# Fitting an antibody Fv to a ChsH2 zinc ribbon protein

The binder covers a patch of strands and neighbouring loops on its target, a ChsH2 rubredoxin-like zinc ribbon domain-containing protein. This surface mixes aliphatic side chains with acidic groups, a lysine and exposed backbone. The binder is an antibody Fv, with chains VH and VL numbered sequentially rather than by an antibody convention. Every structure and outcome here is computed: a prediction, not an experiment, settles each verdict.

Target sequence: MNINRCRNCGTKFLVARSVCPKCGKEDFEKVPARSGIVLESVELIATPDPYPDRYYLVLLDVDDVKVFCRSQEKLMEGSQADIQDDELGPICRKA

Starting design: VH: DVQLQESGPSLVKPSQTLSLTCSVTGDSVDNYAWSWIRKFPGNRLEYMGYVAPSGRTTYNPSLKSRISITRDTSKNQYYLDLNSVTTEDTATYYCANVTFQYWGQGTLVTVSA VL: DIVLTQSPATLSVTPGNSVSLSCRASQSVDRFLHWYQQKSHESPRLLIKFASTLVSGIPSRFSGSGSGTDFTLSINSVETEDFGMYFCQQFENLPTTFGGGTKLEIK

This is the structural model for those sequences.
């Protein structure tokens, strides 16, 4: 997956923006991201379609950007996880 | 249960390298990211950095030219090296996991001539 | 770096009374703020995660509120074991930073 970085102030963010949320400049670059550190993992059950009936919602710190991803397995706080894009949003798995 | 214990010298002379060890029990040091934090006289806490499961390190920019965090899987330990210390580096040093849920007891290091 | 300003620096209270401790961030940290207690000669203890989530095993008299820049730790009916230092910590941006602390002491 890719994250966005402001070339002027270095602020990083996941969702593309027209202006930097910190400095207001309009010059961005895409930075590839493959993994992050697990900050929290929460089991979700009986979720709406098209999501699986059961999965973990995981909060990662990906190069100083907070990213939510879905995981089929419980990921332990402080461990490393691999992350990739999927049609329903980011997915992550044990590294 | 994961447990952390700091060890190392309590007194270091200015200009020397401060070297500390954190012994990890209850899980492998390779499974998690591990950090160092220090508390100055006057109760100011400062995050120093961490080492990730991949071996990648992330340091507080205020320390980046002086700090090194490493680990040894065979001993289940990770380490802090802080170069070129001054009296301003006098603090209680803690090891902790990266989310700061588990902390060691802390070890006071005094930098004095 | 994001600066966290805690107030008051010292708070004197009679056991049984309730208190609120303030933490103000120099910029938004969303909900990525934790609260810690540290007693003399002990390591910090995590009390509240993500501004408002009580950690398992922490007494229910502790609660947290706020988001963005203004955060509050509340202690209902303070007990003698609650005296010590309280720190907030932001992890929205590296380097993670801590507030200067509030000392809770017996009146």
């Amino acid at each position: 997956m890719n994250i966005n970085r402001c070339r002027n102030c270095g602020t990083k963010f996941l969702v593309a923006r027209s202006v930097c949320p910190k400095c207001g400049k309009e010059d961005f670059e895409k930075v590839p991201a493959r993994s992050g550190i697990v900050l929290e993992s929460v089991e979700l059950i009986a979720t709406p379609d098209p999501y699986p009936d059961r999965y973990y919602l995981v909060l990662l710190d990906v190069d100083d950007v907070k990213v939510f991803c879905r995981s089929q397995e419980k990921l332990m706080e402080g461990s490393q996880a691999d992350i990739q894009d999927d049609e329903l949003g980011p997915i992550c798995r044990k590294a | 249960d994961v447990q952390l214990q700091e060890s190392g010298p309590s007194l270091v002379k200015p200009s020397q390298t401060l070297s500390l060890t954190c012994s990890v029990t209850g899980d492998s040091v390779d499974n998690y990211a591990w950090s160092w934090i220090r508390k100055f006289p006057g109760n100011r806490l400062e995050y120093m950095g961490y080492v990730a499961p991949s071996g990648r390190t992330t340091y507080n920019p205020s320390l980046k030219s002086r700090i090194s965090i490493t680990r040894d899987t065979s001993k289940n330990q990770y380490y802090l090296d802080l170069n070129s210390v001054t009296t301003e580096d006098t603090a209680t040093y803690y090891c902790a996991n990266v989310t700061f849920q588990y902390w060691g007891q802390g070890t006071l290091v005094t930098v004095s001539a | 770096d994001i600066v966290l300003t805690q107030s008051p620096a010292t708070l004197s209270v009679t056991p049984g009374n309730s208190v609120s401790l303030s933490c103000r961030a120099s910029q938004s940290v969303d909900r990525f703020l934790h609260w810690y207690q540290q007693k003399s000669h002990e390591s910090p203890r995590l009390l509240i995660k993500f501004a408002s989530t009580l950690v398992s095993g922490i007494p229910s008299r502790f609660s947290g509120s706020g988001s963005g820049t203004d955060f509050t730790l509340s202690i209902n009916s303070v007990e003698t074991e609650d005296f010590g230092m309280y720190f907030c910590q932001q992890f929205e941006n590296l380097p993670t930073t801590f507030g200067g602390g509030t000392k809770l002491e017996i009146k």

At the outset, VH meets target L39, D63 and the stretch from E77 to Q80, while VL meets target L39, E40, L59, D64 and K66. Each candidate is made from the best design so far, the incumbent, and is compared with it.

## 1. VL E92D

Variant VL E92D has a predicted affinity similar to the incumbent's. This CDR-L3 position makes a backbone hydrogen bond to target K66, which survives the shortening of the acidic side chain. Neighbouring VL N93 gains a hydrogen bond to target D64 without evident benefit, and VL E92 stays.

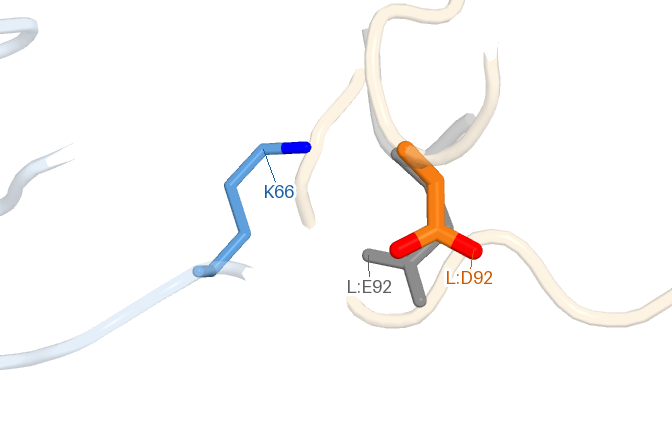
VL E92D beside target K66, with the old side chain gray, the new one orange and the target's residues blue. Dashes in these pictures mark polar contacts in a single prediction; the text goes by what most predictions agree on, which may be fewer bonds.

## 2. VH A52S

In summary, VH A52S is predicted to be a neutral change. The CDR-H2 alanine grazes target I37 and Q80, whereas serine grazes only the latter. VH S54 also loses its backbone hydrogen bond to target Q80, at no apparent net cost. The mutation is not kept.

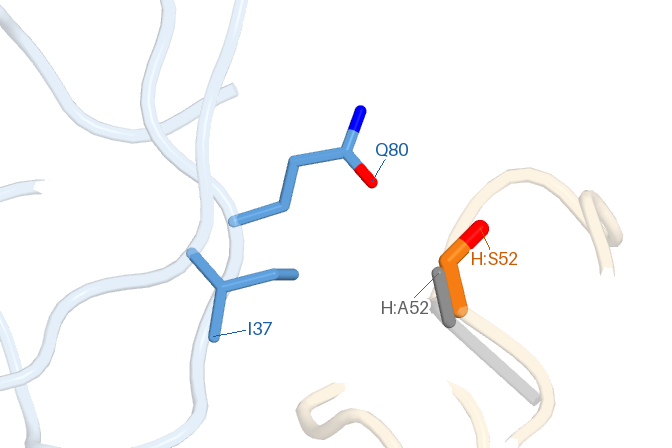
VH A52S with target I37 and Q80.

## 3. VL K49N

VL K49N appears highly detrimental to predicted binding. The framework lysine forms a salt bridge with target E40, and with asparagine in its place the Fv cannot be positioned reliably on the target. A shorter, uncharged side chain cannot supply that ion pair, which probably explains the loss. Lysine stays.

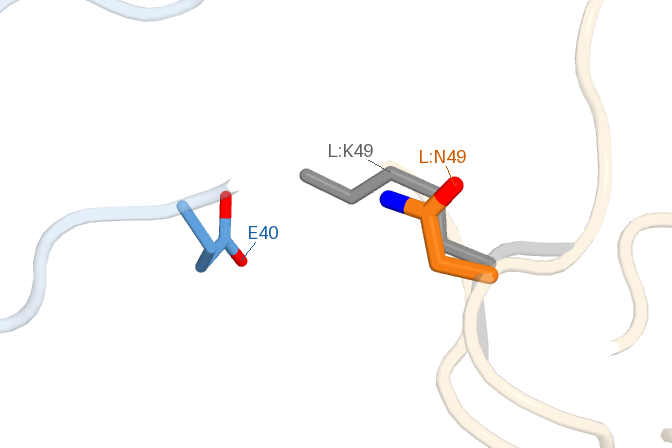
VL K49N with target E40, the variant overlaid on the earlier design's pose.

## 4. VL N93R

When introduced into this binder, VL N93R is predicted to improve binding. Both the old and the new CDR-L3 residue only brush target D64, so no new contact accounts for the gain. A positive charge near this acidic loop may help, since electrostatic attraction does not require close packing. The candidate becomes the incumbent.

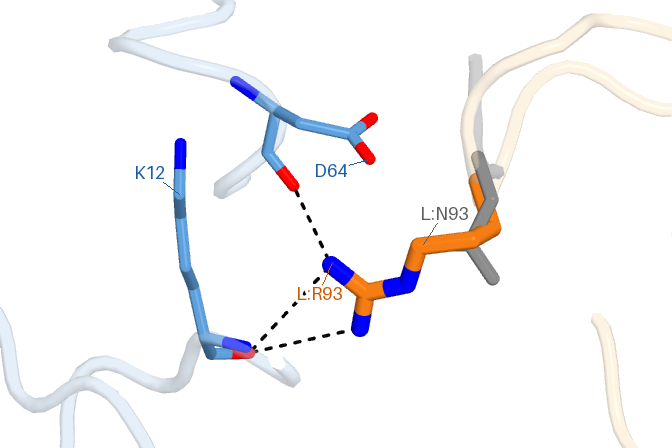
VL N93R with target K12 and D64.

## 5. VL F32D

The computed verdict on VL F32D is strongly detrimental. In CDR-L1, the phenylalanine rests against target K66, and lysine's long hydrocarbon stem is a good partner for a ring. The aspartate variant yields no trustworthy binding arrangement and is discarded. An opposite charge, it seems, cannot substitute for that packing.

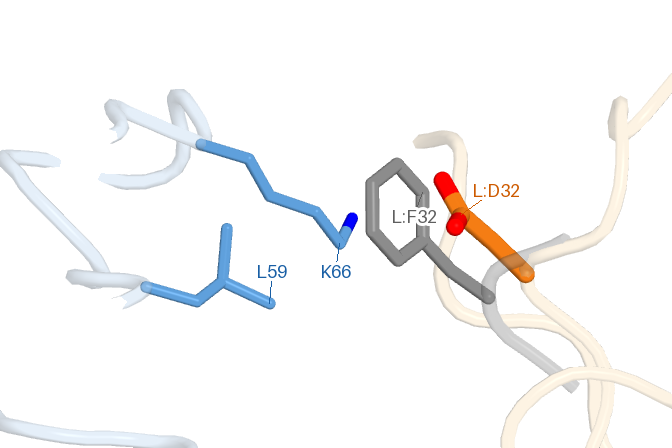
VL F32D with target L59 and K66.

## 6. VL F91E

The predicted affinity conferred by VL F91E trails the incumbent's by a wide margin. This CDR-L3 phenylalanine lies against target L39 and K66 and makes a backbone hydrogen bond to the latter. With glutamate, the placement of the Fv becomes uncertain. Removing the ring and putting a charge beside a leucine are both plausible costs, and phenylalanine stays.

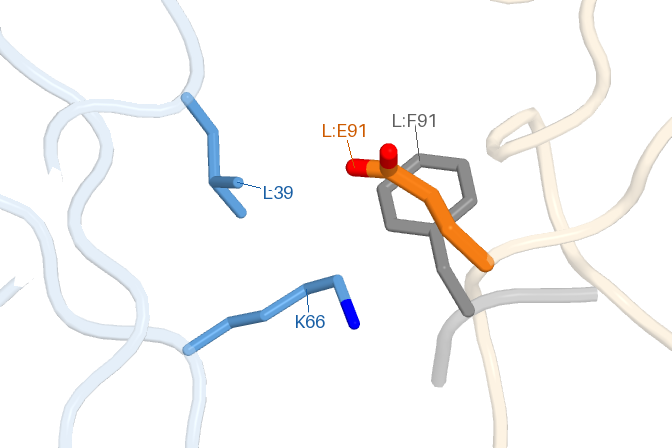
VL F91E with target L39 and K66.

## 7. VH Y50T

For variant VH Y50T, modelled affinity is about level with the incumbent's. The CDR-H2 tyrosine skims target I37, while threonine makes no lasting contact. Elsewhere, VH P53 settles against target I37 and VH T99 loses its packing with target E77. These shifts may offset each other, and the incumbent stands.

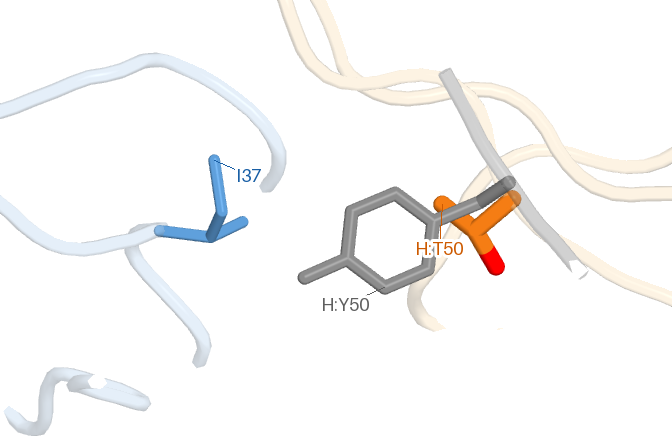
VH Y50T with target I37.

## 8. VL E92Q

VL E92Q amounts to a neutral change in the prediction. Glutamine removes the charge but preserves the backbone hydrogen bond to target K66. Together with VL E92D, this suggests that neither the exact length nor the charge of the side chain matters much here. Glutamate is retained.

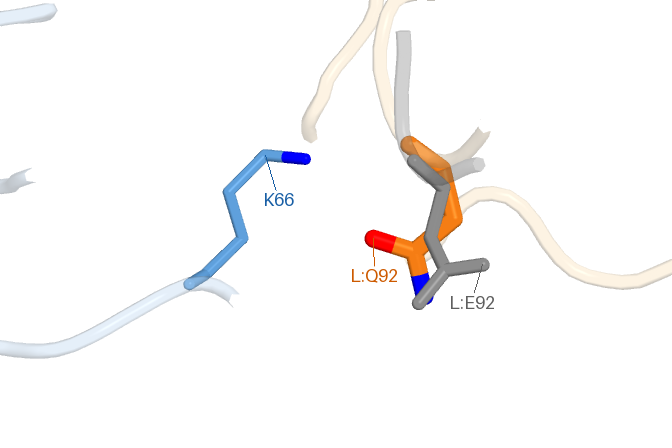
VL E92Q with target K66.

## 9. VH A33S

VH A33S appears very damaging to computed binding. In the incumbent, this CDR-H1 alanine nestles against target I37, and its backbone hydrogen-bonds to the backbone of target G78. Serine gives no dependable complex and is dropped. Where main chains approach so closely, there may be neither room nor a polar partner for an added hydroxyl.

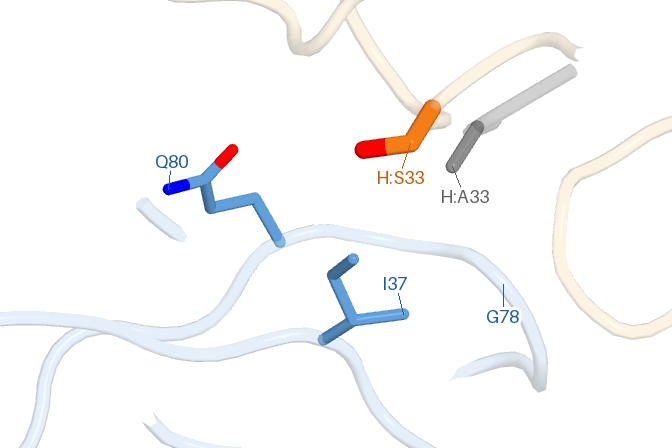
VH A33S with target I37, G78 and Q80.

## 10. VL F32T

Introduced into the incumbent, VL F32T is expected to impair binding severely. The ring that lies against target K66 is removed, and again no convincing binding arrangement emerges. Because threonine is uncharged, the earlier result with aspartate is unlikely to reflect charge alone. Both mutations take away a broad nonpolar face, and VL F32 stays.

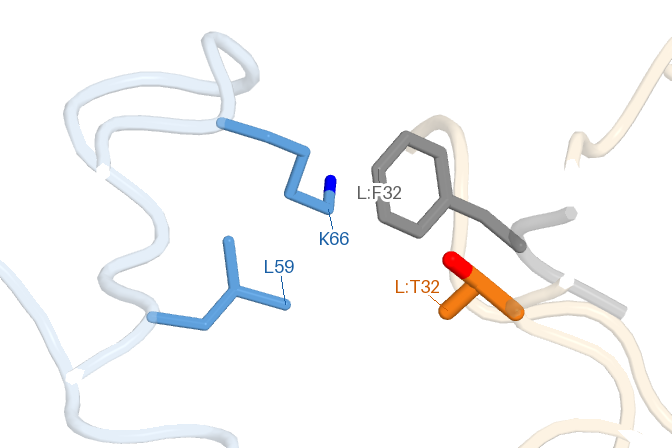
VL F32T with target L59 and K66.

## 11. VL R93K

For VL R93K, the predicted verdict is inconsequential. Arginine brushes target D64, while lysine makes glancing contact with target K12, D64 and K66. VH T99 meanwhile loses its hydrogen bond to target E77. The tie fits the idea that positive charge is what helps at VL 93, and arginine remains.

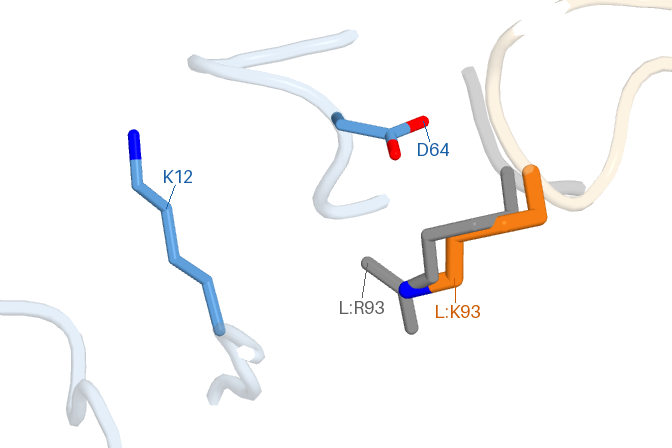
VL R93K with target K12 and D64.

## 12. VL R93F

The affinity computed for VL R93F falls short of the incumbent's. Phenylalanine touches target D64 as lightly as arginine does, and VH T99 loses its packing with target E77. That packing also disappears with VH Y50T at no net cost, so charge is the likelier explanation: uncharged asparagine and phenylalanine both trail arginine, while lysine matches it. The mutation is discarded.

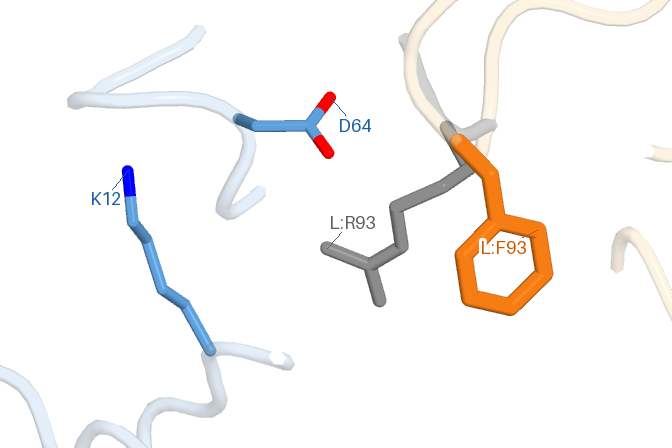
VL R93F with target K12 and D64.

## 13. VH Y50F

Variant VH Y50F has far lower predicted affinity than the incumbent. The faint contact with target I37 vanishes, but it also vanishes with the tolerated threonine, so the contacts do not explain the result. Tyrosine and threonine both carry a hydroxyl that phenylalanine lacks, although a role for it is only conjecture. Tyrosine stays.

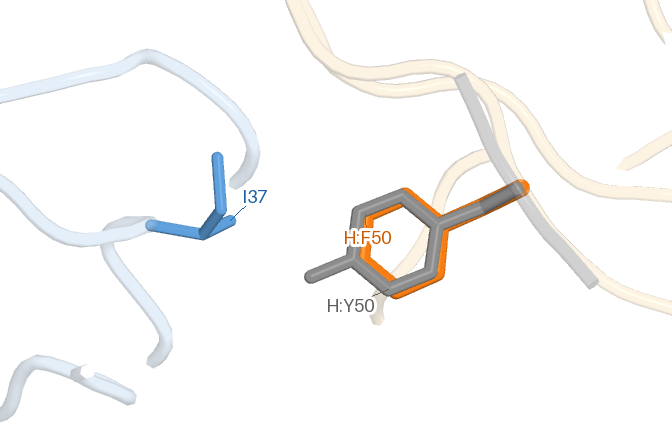
VH Y50F with target I37.

## 14. VH S54D

The prediction for VH S54D is, in short, an improvement. In the incumbent, this CDR-H2 serine has only marginal contact with target Q80. Aspartate packs against that glutamine, restores the backbone hydrogen bond seen in the starting design and adds further hydrogen bonding to it. A carboxylate is a good acceptor for a glutamine amide, which plausibly underlies the gain. VH S54D joins VL N93R in the new incumbent.

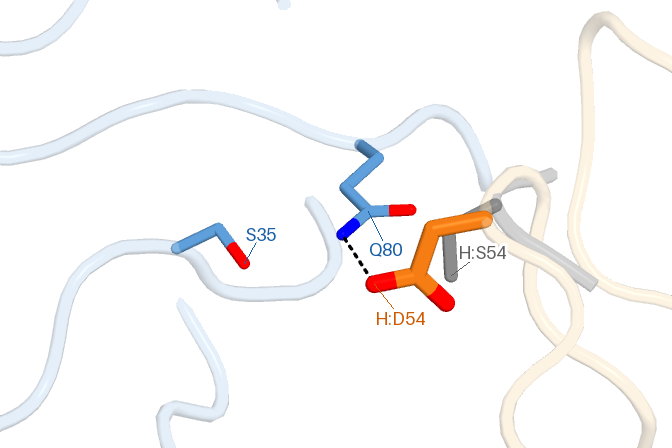
VH S54D with target S35 and Q80.

## 15. VH T58K

VH T58K appears inconsequential for predicted binding. The CDR-H2 threonine has no persistent contact with the target. Lysine reaches target D63 to form a salt bridge, but it also comes close to the positive charge of target K12. Attraction and repulsion may roughly cancel, and the mutation is not carried forward.

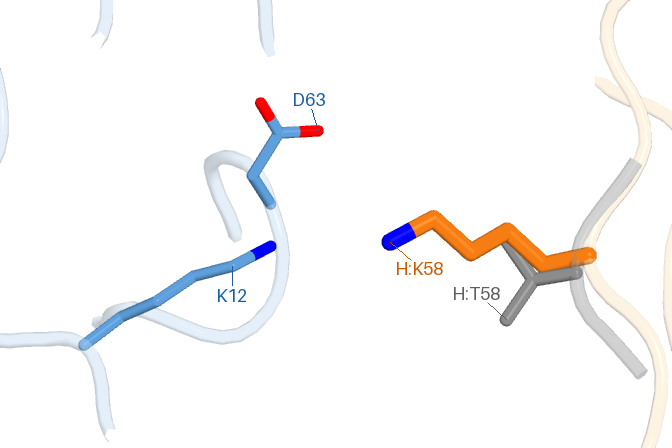
VH T58K with target K12 and D63.

## 16. VL K49N

When introduced into the present incumbent, VL K49N is again predicted to impair binding, though less drastically than before. Lysine now forms salt bridges with target E40 and E77, whereas asparagine holds no stable contact. VH R56 gains a hydrogen bond to target S35, which apparently cannot make up for the lost ion pairing. Lysine is retained.

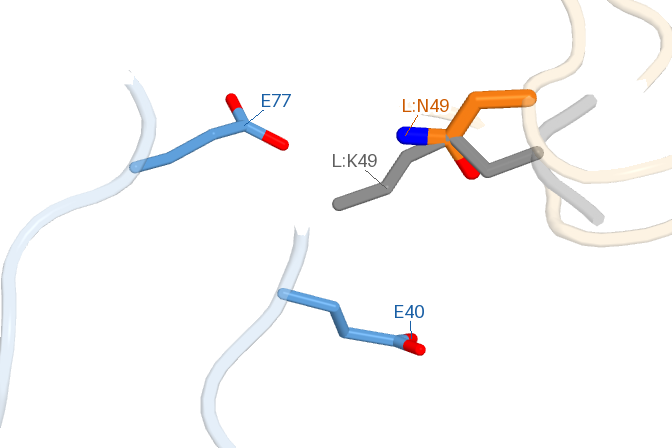
VL K49N with target E40 and E77.

## 17. VH V29I

The computed verdict on VH V29I is that it makes little difference. Neither valine nor isoleucine at this CDR-H1 position engages the target consistently. VH V98 gains packing against target G78 with no clear benefit, so the incumbent is unchanged.

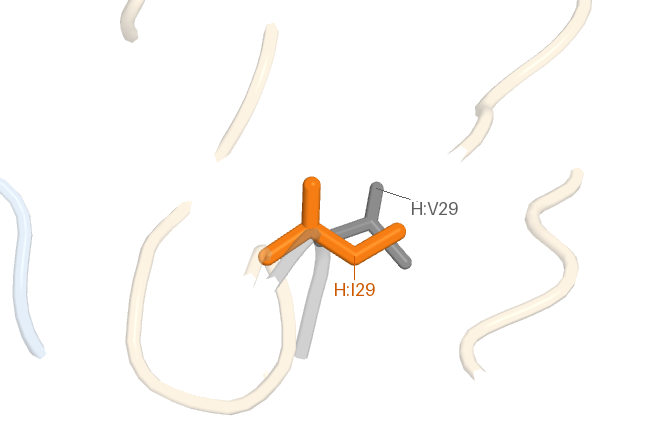
VH V29I, with no target residue near enough to be drawn.

## The resulting design

The best design overall carries VL N93R and VH S54D. It is predicted to bind better than the starting Fv, with moderate confidence in the modelled interface.

Final sequence: VH: DVQLQESGPSLVKPSQTLSLTCSVTGDSVDNYAWSWIRKFPGNRLEYMGYVAPDGRTTYNPSLKSRISITRDTSKNQYYLDLNSVTTEDTATYYCANVTFQYWGQGTLVTVSA VL: DIVLTQSPATLSVTPGNSVSLSCRASQSVDRFLHWYQQKSHESPRLLIKFASTLVSGIPSRFSGSGSGTDFTLSINSVETEDFGMYFCQQFERLPTTFGGGTKLEIK

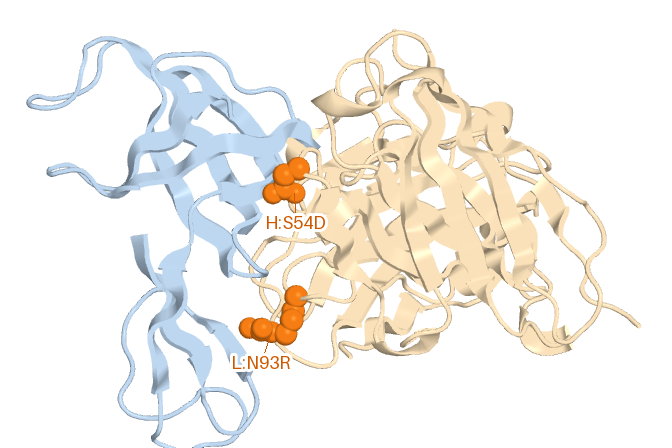
The whole final complex, with the target pale blue, the binder pale orange and the side chains that differ from the start shown as orange spheres.

## What this target wants from a binder

The predictions favor aromatic side chains over the strand surface formed by target L39, L59 and K66. VL F32 and VL F91 supply them, and every polar or acidic replacement tried there is heavily penalized. They also favor a small nonpolar residue at VH 33, where alanine fits against target I37 and bonds to the backbone of target G78.

Around this packing, the predictions favor matched charges and hydrogen bonds. VL K49 pairs with target E40 and E77, arginine or lysine at VL 93 sits near target D64, and VH D54 engages target Q80. VL 92 is more permissive, keeping its backbone hydrogen bond to target K66 as glutamate, aspartate or glutamine.

VH Y32, VH P53, VH T99, VL F50 and VL L94 also carry the modelled interface, but no candidate tests their preferences.

On these predictions, avoid stripping the rings from VL 32 and VL 91, removing the positive charge at VL 49 or VL 93, and placing serine at VH 33 or phenylalanine at VH 50. A new salt bridge offers no expected gain if, as at VH 58, it also brings like charges together.